Q: How does a small protein grip a site where greasy side chains lie among charged and hydrogen-bonding groups? It has to cover the former without stranding the latter away from water. The target is a DUF4258 domain-containing protein from Oscillatoriophycideae.

Its sequence is MNFKLSFHAQEQLATRALPLYLVEMVLENPQQIVESEGAKVYQSQFDYNGKMQLLRVVVNDQVDPMVVVTIYVTSKIDKYWSRKS

The starting 94-residue minibinder, our first working design, is MKKLTKEDKKALLEVMAEAIVKYGIKPSAIFSMAFVKDKLLELLHDKNVSKEAKEIYKVLKPYLYKVDDDATVDEAIEKFGLDKKDLEEALKKQ

Predicted starting complex, target first:
Amino acid sequence: MNFKLSFHAQEQLATRALPLYLVEMVLENPQQIVESEGAKVYQSQFDYNGKMQLLRVVVNDQVDPMVVVTIYVTSKIDKYWSRKS
Amino acid sequence: MKKLTKEDKKALLEVMAEAIVKYGIKPSAIFSMAFVKDKLLELLHDKNVSKEAKEIYKVLKPYLYKVDDDATVDEAIEKFGLDKKDLEEALKKQ
Repeated sequence: MNFKLSFHAQEQLATRALPLYLVEMVLENPQQIVESEGAKVYQSQFDYNGKMQLLRVVVNDQVDPMVVVTIYVTSKIDKYWSRKS
Repeated sequence: MKKLTKEDKKALLEVMAEAIVKYGIKPSAIFSMAFVKDKLLELLHDKNVSKEAKEIYKVLKPYLYKVDDDATVDEAIEKFGLDKKDLEEALKKQ
């Protein structure tokens, strides 16, 4: 998948010590894509040290290549996980 | 953390307006503040931006980074005691 990291997203990776390959995996094969006005969130759950985490990759896809605007990991999966049947 | 001056608030509104226009986002949109943060960083890395302007952007950065990435510009306007009418005016000048 072809994408760019914004300056802010680059800082988020560095500050949170997140490897780029996790972002690439989520963008390539997201478990969910949550749409909002002006942004989409590509997100997937993963096991980190025996605890389930949610990686959220916030993207502006109105440009090509699309731009990752921010990235974060949260243990609060129920807050963000879409449960639509 | 020191209080934002009138000049700092004007610069913040201009950065917000520039981000809204560049990224095609609405002030009410979730994550719109993440785009504002990115625009600020872009301006800090832009070699065509004056030294004087960059000093203001450096003052703004810690304030913006206390705002969550999923916040809206509308929420940030309230938090910083800004006036939405001033944002609308800044948008017209883009």

A: All structures and binding effects here are computed, not measured. The binder lays Phe31, Ala34 and Phe35 on the target's strands, while its second helix meets target Phe7 and His8. Every substitution is in the binder.

Q: Were the first step to change tyrosine 23 to phenylalanine, phenylalanine 31 to tyrosine, lysine 61 to arginine and aspartate 69 to glutamate, how would the binder fare?

A: Likely far worse, with no reliable placement on the target. Phe31 rests on target Val41 and Val58, where an added hydroxyl may lack a partner. Lengthening Asp69 could also spoil its hydrogen bonds to target His8 and Thr70.

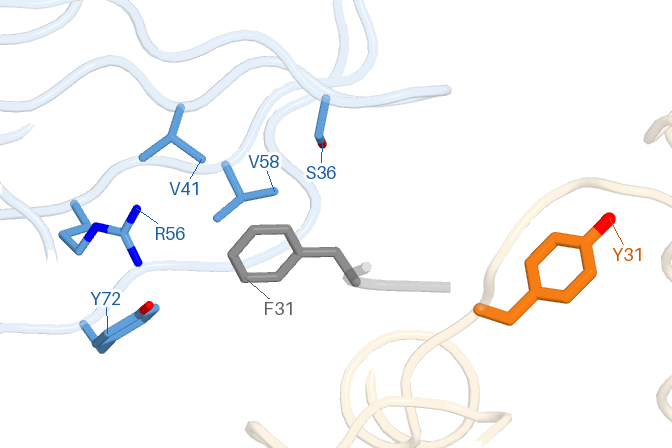
Phenylalanine 31 to tyrosine is overlaid on the earlier pose, with the old side chain gray, the new orange, and target residues, including Val41 and Val58, blue. Throughout, dashed lines are the polar contacts of just the one model drawn; the text counts only contacts that most of the models share.

Q: Weaker or stronger with lysine 26 to arginine and phenylalanine 31 to methionine?

A: Predicted to be much weaker, with an uncertain pose. Arginine keeps the charge that pairs Lys26 with target Glu37 but alters its geometry, and methionine swaps a rigid ring for a flexible chain. Either could be responsible.

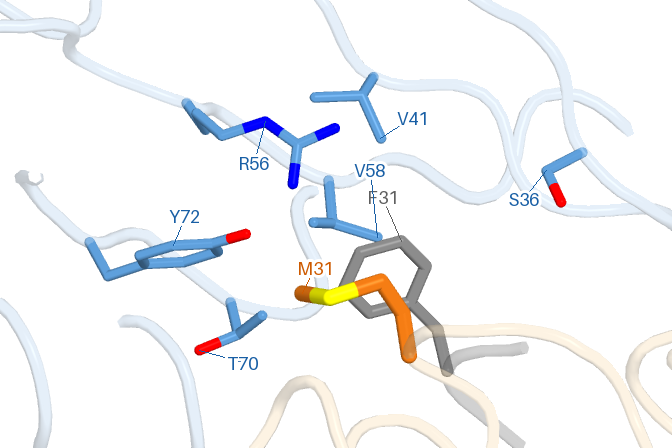
Phenylalanine 31 to methionine is shown near target Val41, Val58 and Tyr72.

Q: I need a binder at least as good as the working design. Does phenylalanine 31 to tyrosine with glutamate 42 to leucine clear that bar?

A: No, it is predicted to fall far short, without a dependable pose. Leucine might seem compatible with target Phe7, which Glu42 touches, so suspicion returns to the hydroxyl near the target's valines, though it is not isolated.

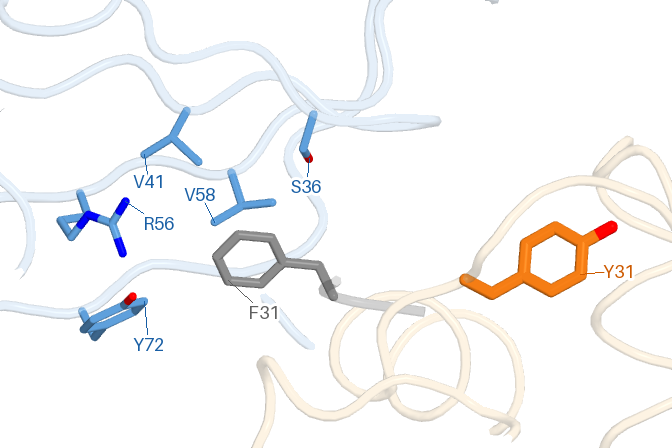
Phenylalanine 31 to tyrosine is overlaid on the earlier pose beside target Val41 and Val58.

Q: How would it fare with alanine 29 to arginine, lysine 37 to leucine, leucine 41 to methionine and aspartate 69 to tyrosine?

A: Likely far worse, and no clear complex emerges. Lys37, Leu41 and Asp69 all touch target His8, so replacing them together may dismantle that histidine's surroundings.

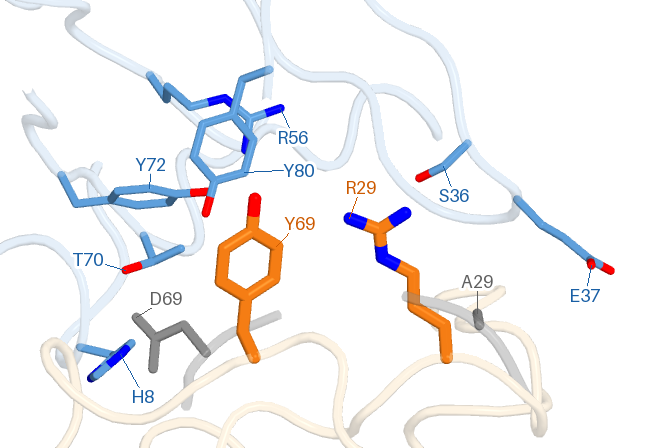
Aspartate 69 to tyrosine and alanine 29 to arginine are overlaid on the earlier pose near target His8, Glu37 and Thr70.

Q: Weaker or stronger with isoleucine 30 to alanine and phenylalanine 31 to leucine?

A: Neither, by the prediction. Ile30 only grazes the target, so there is little contact to lose. Leu31 keeps target Val58 but loses Val41. Some packing elsewhere goes too, perhaps offset by new hydrogen bonds from Asp38 to target Ser6 and Asp70 to target Tyr80. The starting sequence remains the working design.

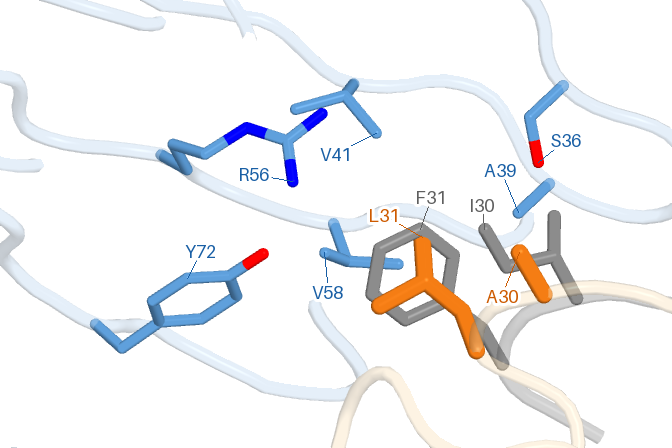
Phenylalanine 31 to leucine and isoleucine 30 to alanine appear with target Ser36, Val41 and Val58.

Q: Does leucine 41 to isoleucine with glutamate 42 to glutamine at least match the working design?

A: No, it is expected to fall far short, and its placement is uncertain. Both original residues lean on target Phe7, and Leu41 also meets target His8. Isoleucine branches nearer the backbone and may fit those rings poorly, though the lost charge could matter too.

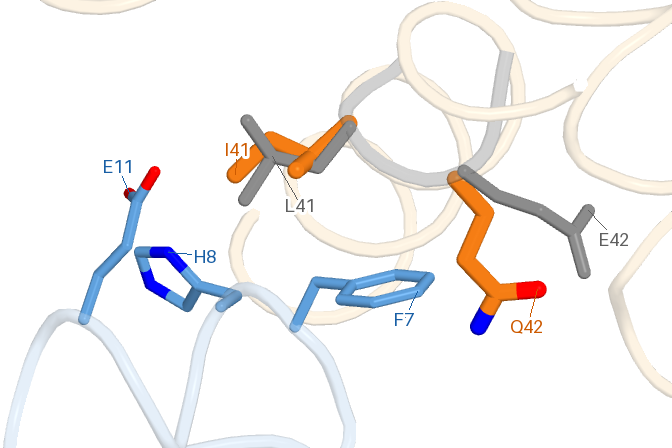
Leucine 41 to isoleucine and glutamate 42 to glutamine appear beside target Phe7 and His8.

Q: How would lysine 37 to tyrosine, leucine 41 to serine, histidine 45 to isoleucine and aspartate 69 to alanine fare?

A: Likely far worse, with no trustworthy pose. Small, polar serine probably cannot cover target Phe7 and His8 as leucine does, and alanine cannot make Asp69's side-chain hydrogen bonds.

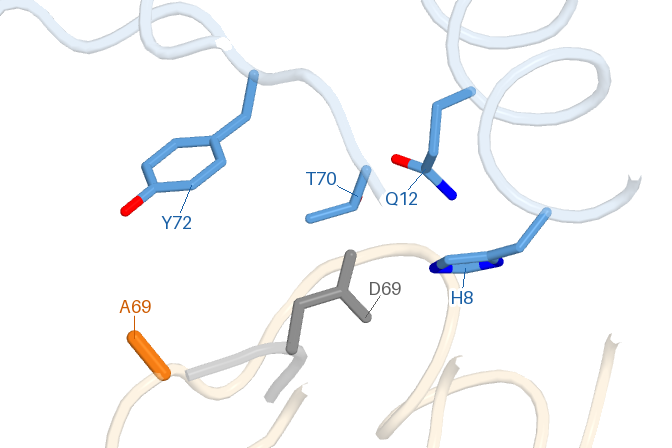
Aspartate 69 to alanine is overlaid on the earlier pose near target His8 and Thr70.

Q: Weaker or stronger with glutamate 14 to isoleucine, phenylalanine 31 to leucine, tyrosine 65 to aspartate and isoleucine 77 to leucine?

A: Much weaker in the prediction, with no settled arrangement. Tyr65 hydrogen-bonds to target Glu11, which a short, negative aspartate would tend to repel. Positions 14 and 77 have no steady target contact to begin with.

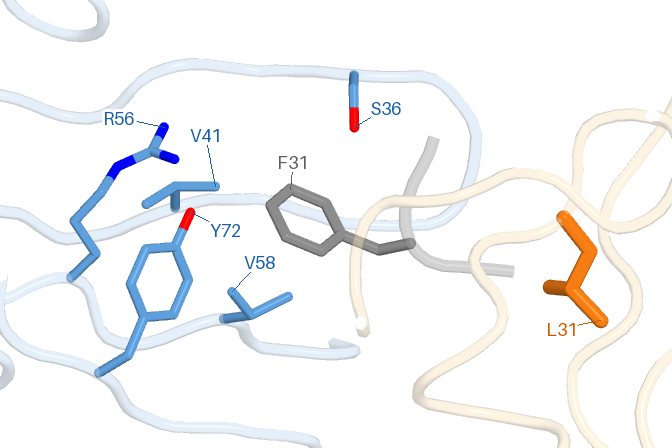
Phenylalanine 31 to leucine is overlaid on the earlier pose near target Val41 and Val58.

Q: Does phenylalanine 31 to leucine, with tyrosine 65 to aspartate, isoleucine 77 to leucine and phenylalanine 80 to tyrosine, clear the bar?

A: No, it likely falls far short, again without a reliable pose. Since Leu31 is tolerated alongside Ala30, Asp65 is the natural suspect in this step and the previous one. Both also carry Leu77, however, which could affect the fold.

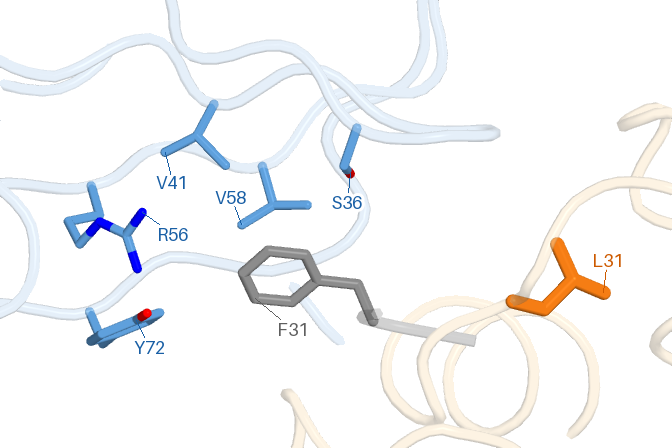
Phenylalanine 31 to leucine is overlaid on the earlier pose with target Val41, Val58 and Tyr72.

Q: How would the binder fare with phenylalanine 31 to tyrosine, phenylalanine 35 to methionine, aspartate 38 to tyrosine and leucine 41 to phenylalanine?

A: Likely far worse, with its position unresolved. Asp38 hydrogen-bonds to the backbone of target Phe7 and His8, where tyrosine is probably too bulky. The ring that Phe35 lays on target Asn60 and Val69 also goes, so no single cause stands out.

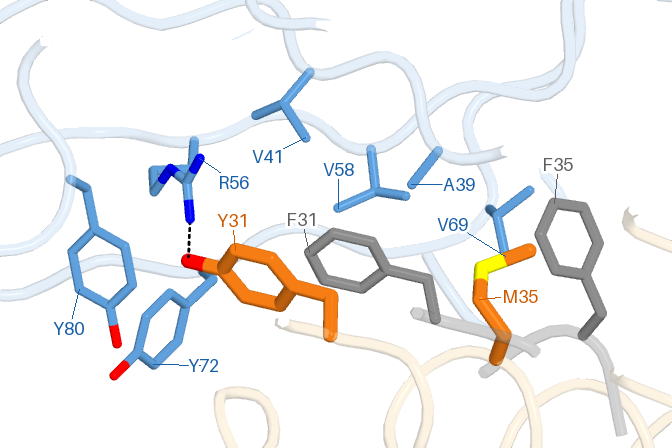
Phenylalanine 31 to tyrosine and phenylalanine 35 to methionine appear with target Val41, Val58 and Val69.

Q: Weaker or stronger with leucine 41 to tyrosine and aspartate 69 to valine?

A: Predicted to be much weaker, with no convincing complex. Tyrosine may crowd target Phe7 and His8, while valine offers no polar group to target His8 or Thr70.

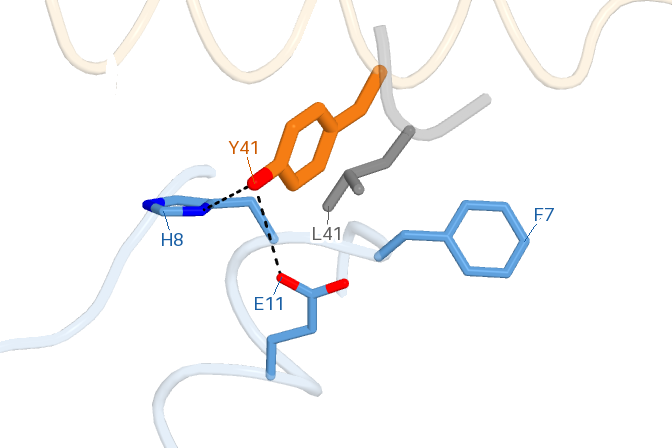
Leucine 41 to tyrosine is shown beside target Phe7, His8 and Glu11.

Q: Is phenylalanine 31 to methionine with aspartate 70 to proline at least as good as the working design?

A: No, it is expected to fall far short, and cannot be placed reliably. Methionine again removes the ring from the target's valines. Asp70 has no steady target contact, but proline could distort the loop carrying Asp69.

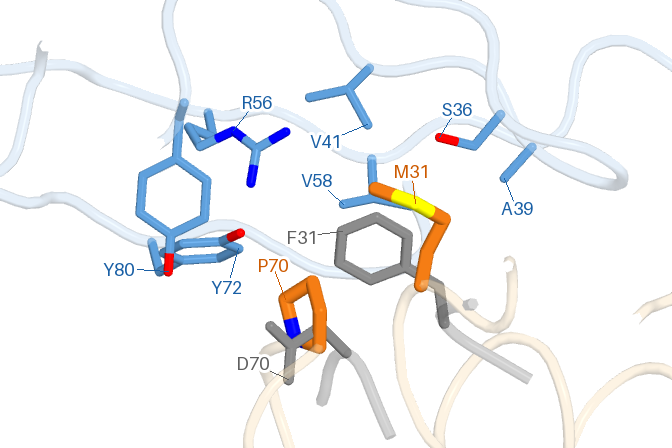
Phenylalanine 31 to methionine and aspartate 70 to proline appear with target Val41, Val58 and Tyr80.

Q: How would alanine 29 to aspartate, alanine 34 to leucine, phenylalanine 35 to isoleucine and aspartate 69 to glycine fare?

A: Likely far worse, with no clear docking. Ala34 sits against target Thr70, perhaps leaving no room for leucine, and glycine removes the Asp69 side chain that bonds to the same threonine. The working design is still unchanged.

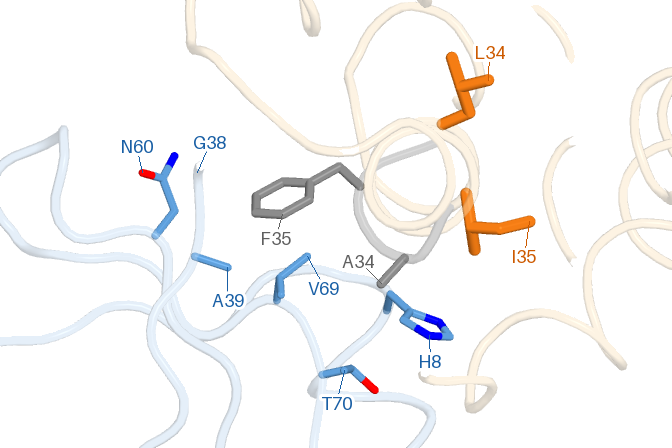
Phenylalanine 35 to isoleucine and alanine 34 to leucine are overlaid on the earlier pose near target Asn60, Val69 and Thr70.

Q: Weaker or stronger with aspartate 38 to asparagine and alanine 53 to aspartate?

A: Stronger, the prediction says, and both enter the working design. Asparagine is similar in size to aspartate but neutral, and can donate hydrogen bonds as well as accept them. It keeps the bond to the target's His8 backbone and here bonds to target Ser6 in place of Phe7. Elsewhere, Tyr23 and Ile25 settle against target Asn60 and Gly38, while Lys26 trades its salt bridge with target Glu37 for a backbone hydrogen bond. Position 53 has no steady target contact, so Asn38 is the likelier contributor, though the two are never separated.

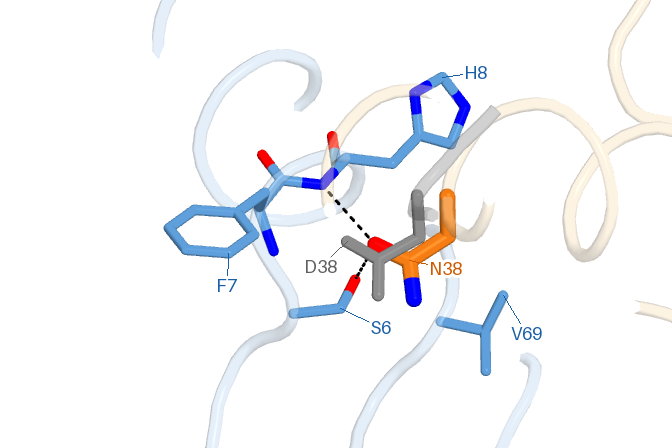
Aspartate 38 to asparagine is shown with target Ser6, Phe7 and His8.

Q: Does isoleucine 20 to leucine, with glycine 24 to lysine, serine 28 to aspartate and isoleucine 30 to glycine, clear this new bar?

A: Yes, and it is predicted to surpass it, so all four carry forward. Lys24 reaches target Gln62, Tyr23 gains a backbone hydrogen bond with target Asn60 and contact with target Val67, and Ala34 meets target Val69. Leu20 stays off the interface. Yet Gly30 gives up contact with target Tyr80, and Asp28 replaces a hydrogen bond to target Glu37 with an unfavorable like charge. A reshaped loop may seat the binder better overall, but no one substitution can take the credit.

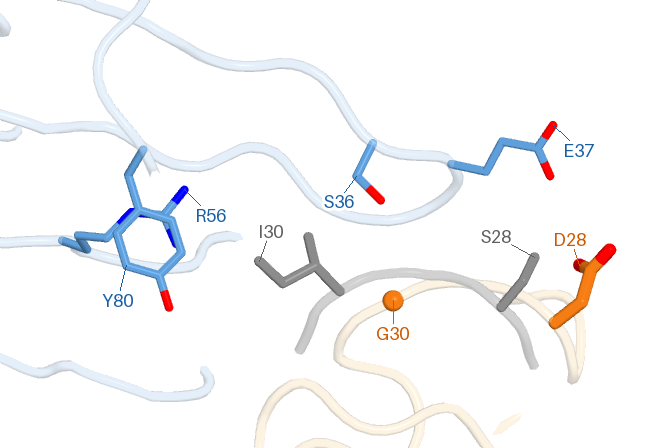
Isoleucine 30 to glycine and serine 28 to aspartate appear with target Ser36, Glu37 and Tyr80.

Q: Were that design to carry lysine 37 to isoleucine and leucine 41 to phenylalanine, how would it fare?

A: Likely far worse, losing its well-defined pose. Both original side chains lie against target His8, and a branched residue plus a large ring may not fit around it.

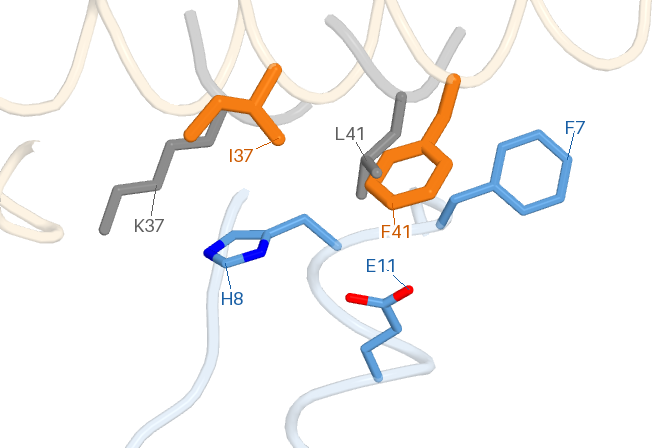
Leucine 41 to phenylalanine and lysine 37 to isoleucine appear beside target Phe7 and His8.

Q: Weaker or stronger with isoleucine 25 to serine and asparagine 38 to glutamine?

A: Much weaker, as computed. Ser25 only brushes target Gly38, where isoleucine fits snugly. Gln38 keeps the hydrogen bonds to the target's backbone, but Ala34 loses target Val69 and Tyr65 no longer nestles against target Glu11. The longer amide may shift the binder, or the lost isoleucine may loosen the loop.

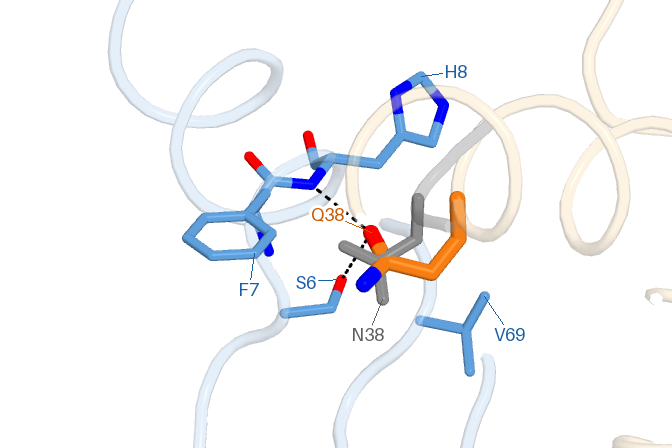
Asparagine 38 to glutamine is shown with target Ser6, Phe7 and His8.

Q: Does alanine 29 to aspartate with leucine 64 to phenylalanine at least match the working design?

A: No, it is predicted to fall short. Asp29 still touches target Glu37, but adds negative charge where Asp28 already sits, so repulsion is plausible. Position 64 has no steady target contact either way, though it could act through the fold.

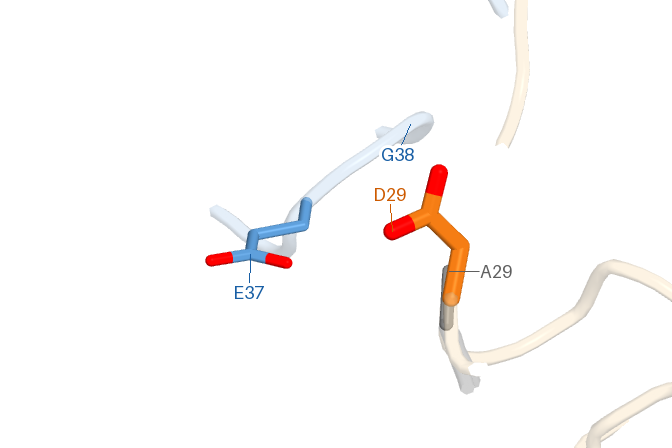
Alanine 29 to aspartate is shown beside target Glu37 and Gly38.

Q: Which design comes out best?

A: The one carrying Leu20, Lys24, Asp28, Gly30, Asn38 and Asp53, which is predicted to bind far better than the start, with a confidently modelled interface.

Its sequence is MKKLTKEDKKALLEVMAEALVKYKIKPDAGFSMAFVKNKLLELLHDKNVSKEDKEIYKVLKPYLYKVDDDATVDEAIEKFGLDKKDLEEALKKQ

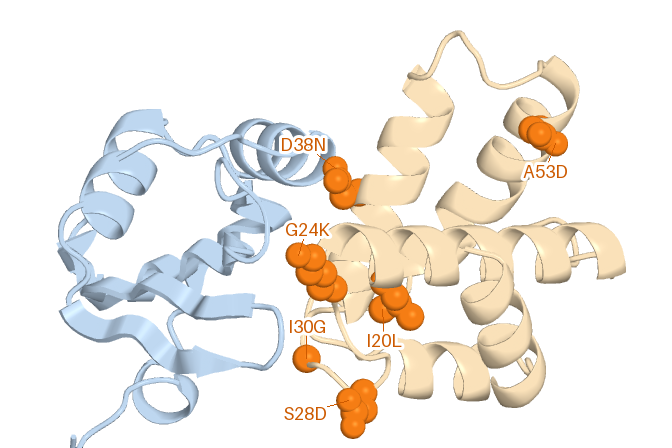
The final complex has the target pale blue, the binder pale orange, and side chains that differ from the start as orange spheres.

Q: What does this target want from a binder?

A: The predictions favor nonpolar cover for its strands: Phe31 on target Val41, Val58 and Tyr72, a small Ala34 on target Val69 and Thr70, and Phe35 on target Asn60 and Val69. Tyr23, Lys24 and Ile25 extend that surface, and Lys26 pairs with target Glu37. Around target Phe7 and His8, they favor a short hydrogen-bonding residue at 38, asparagine in the best design, with Leu41 flanked by Lys37, Glu42 and His45. Tyr65 supplies a hydrogen bond to target Glu11, and Asp69 bonds to target His8 and Thr70.

They disfavor variants that put tyrosine or methionine at 31, enlarge residue 38, replace Leu41 or Asp69, or bring aspartate to 29 or 65, near the target's glutamates. Because the substitutions come in groups, each of these preferences remains an inference.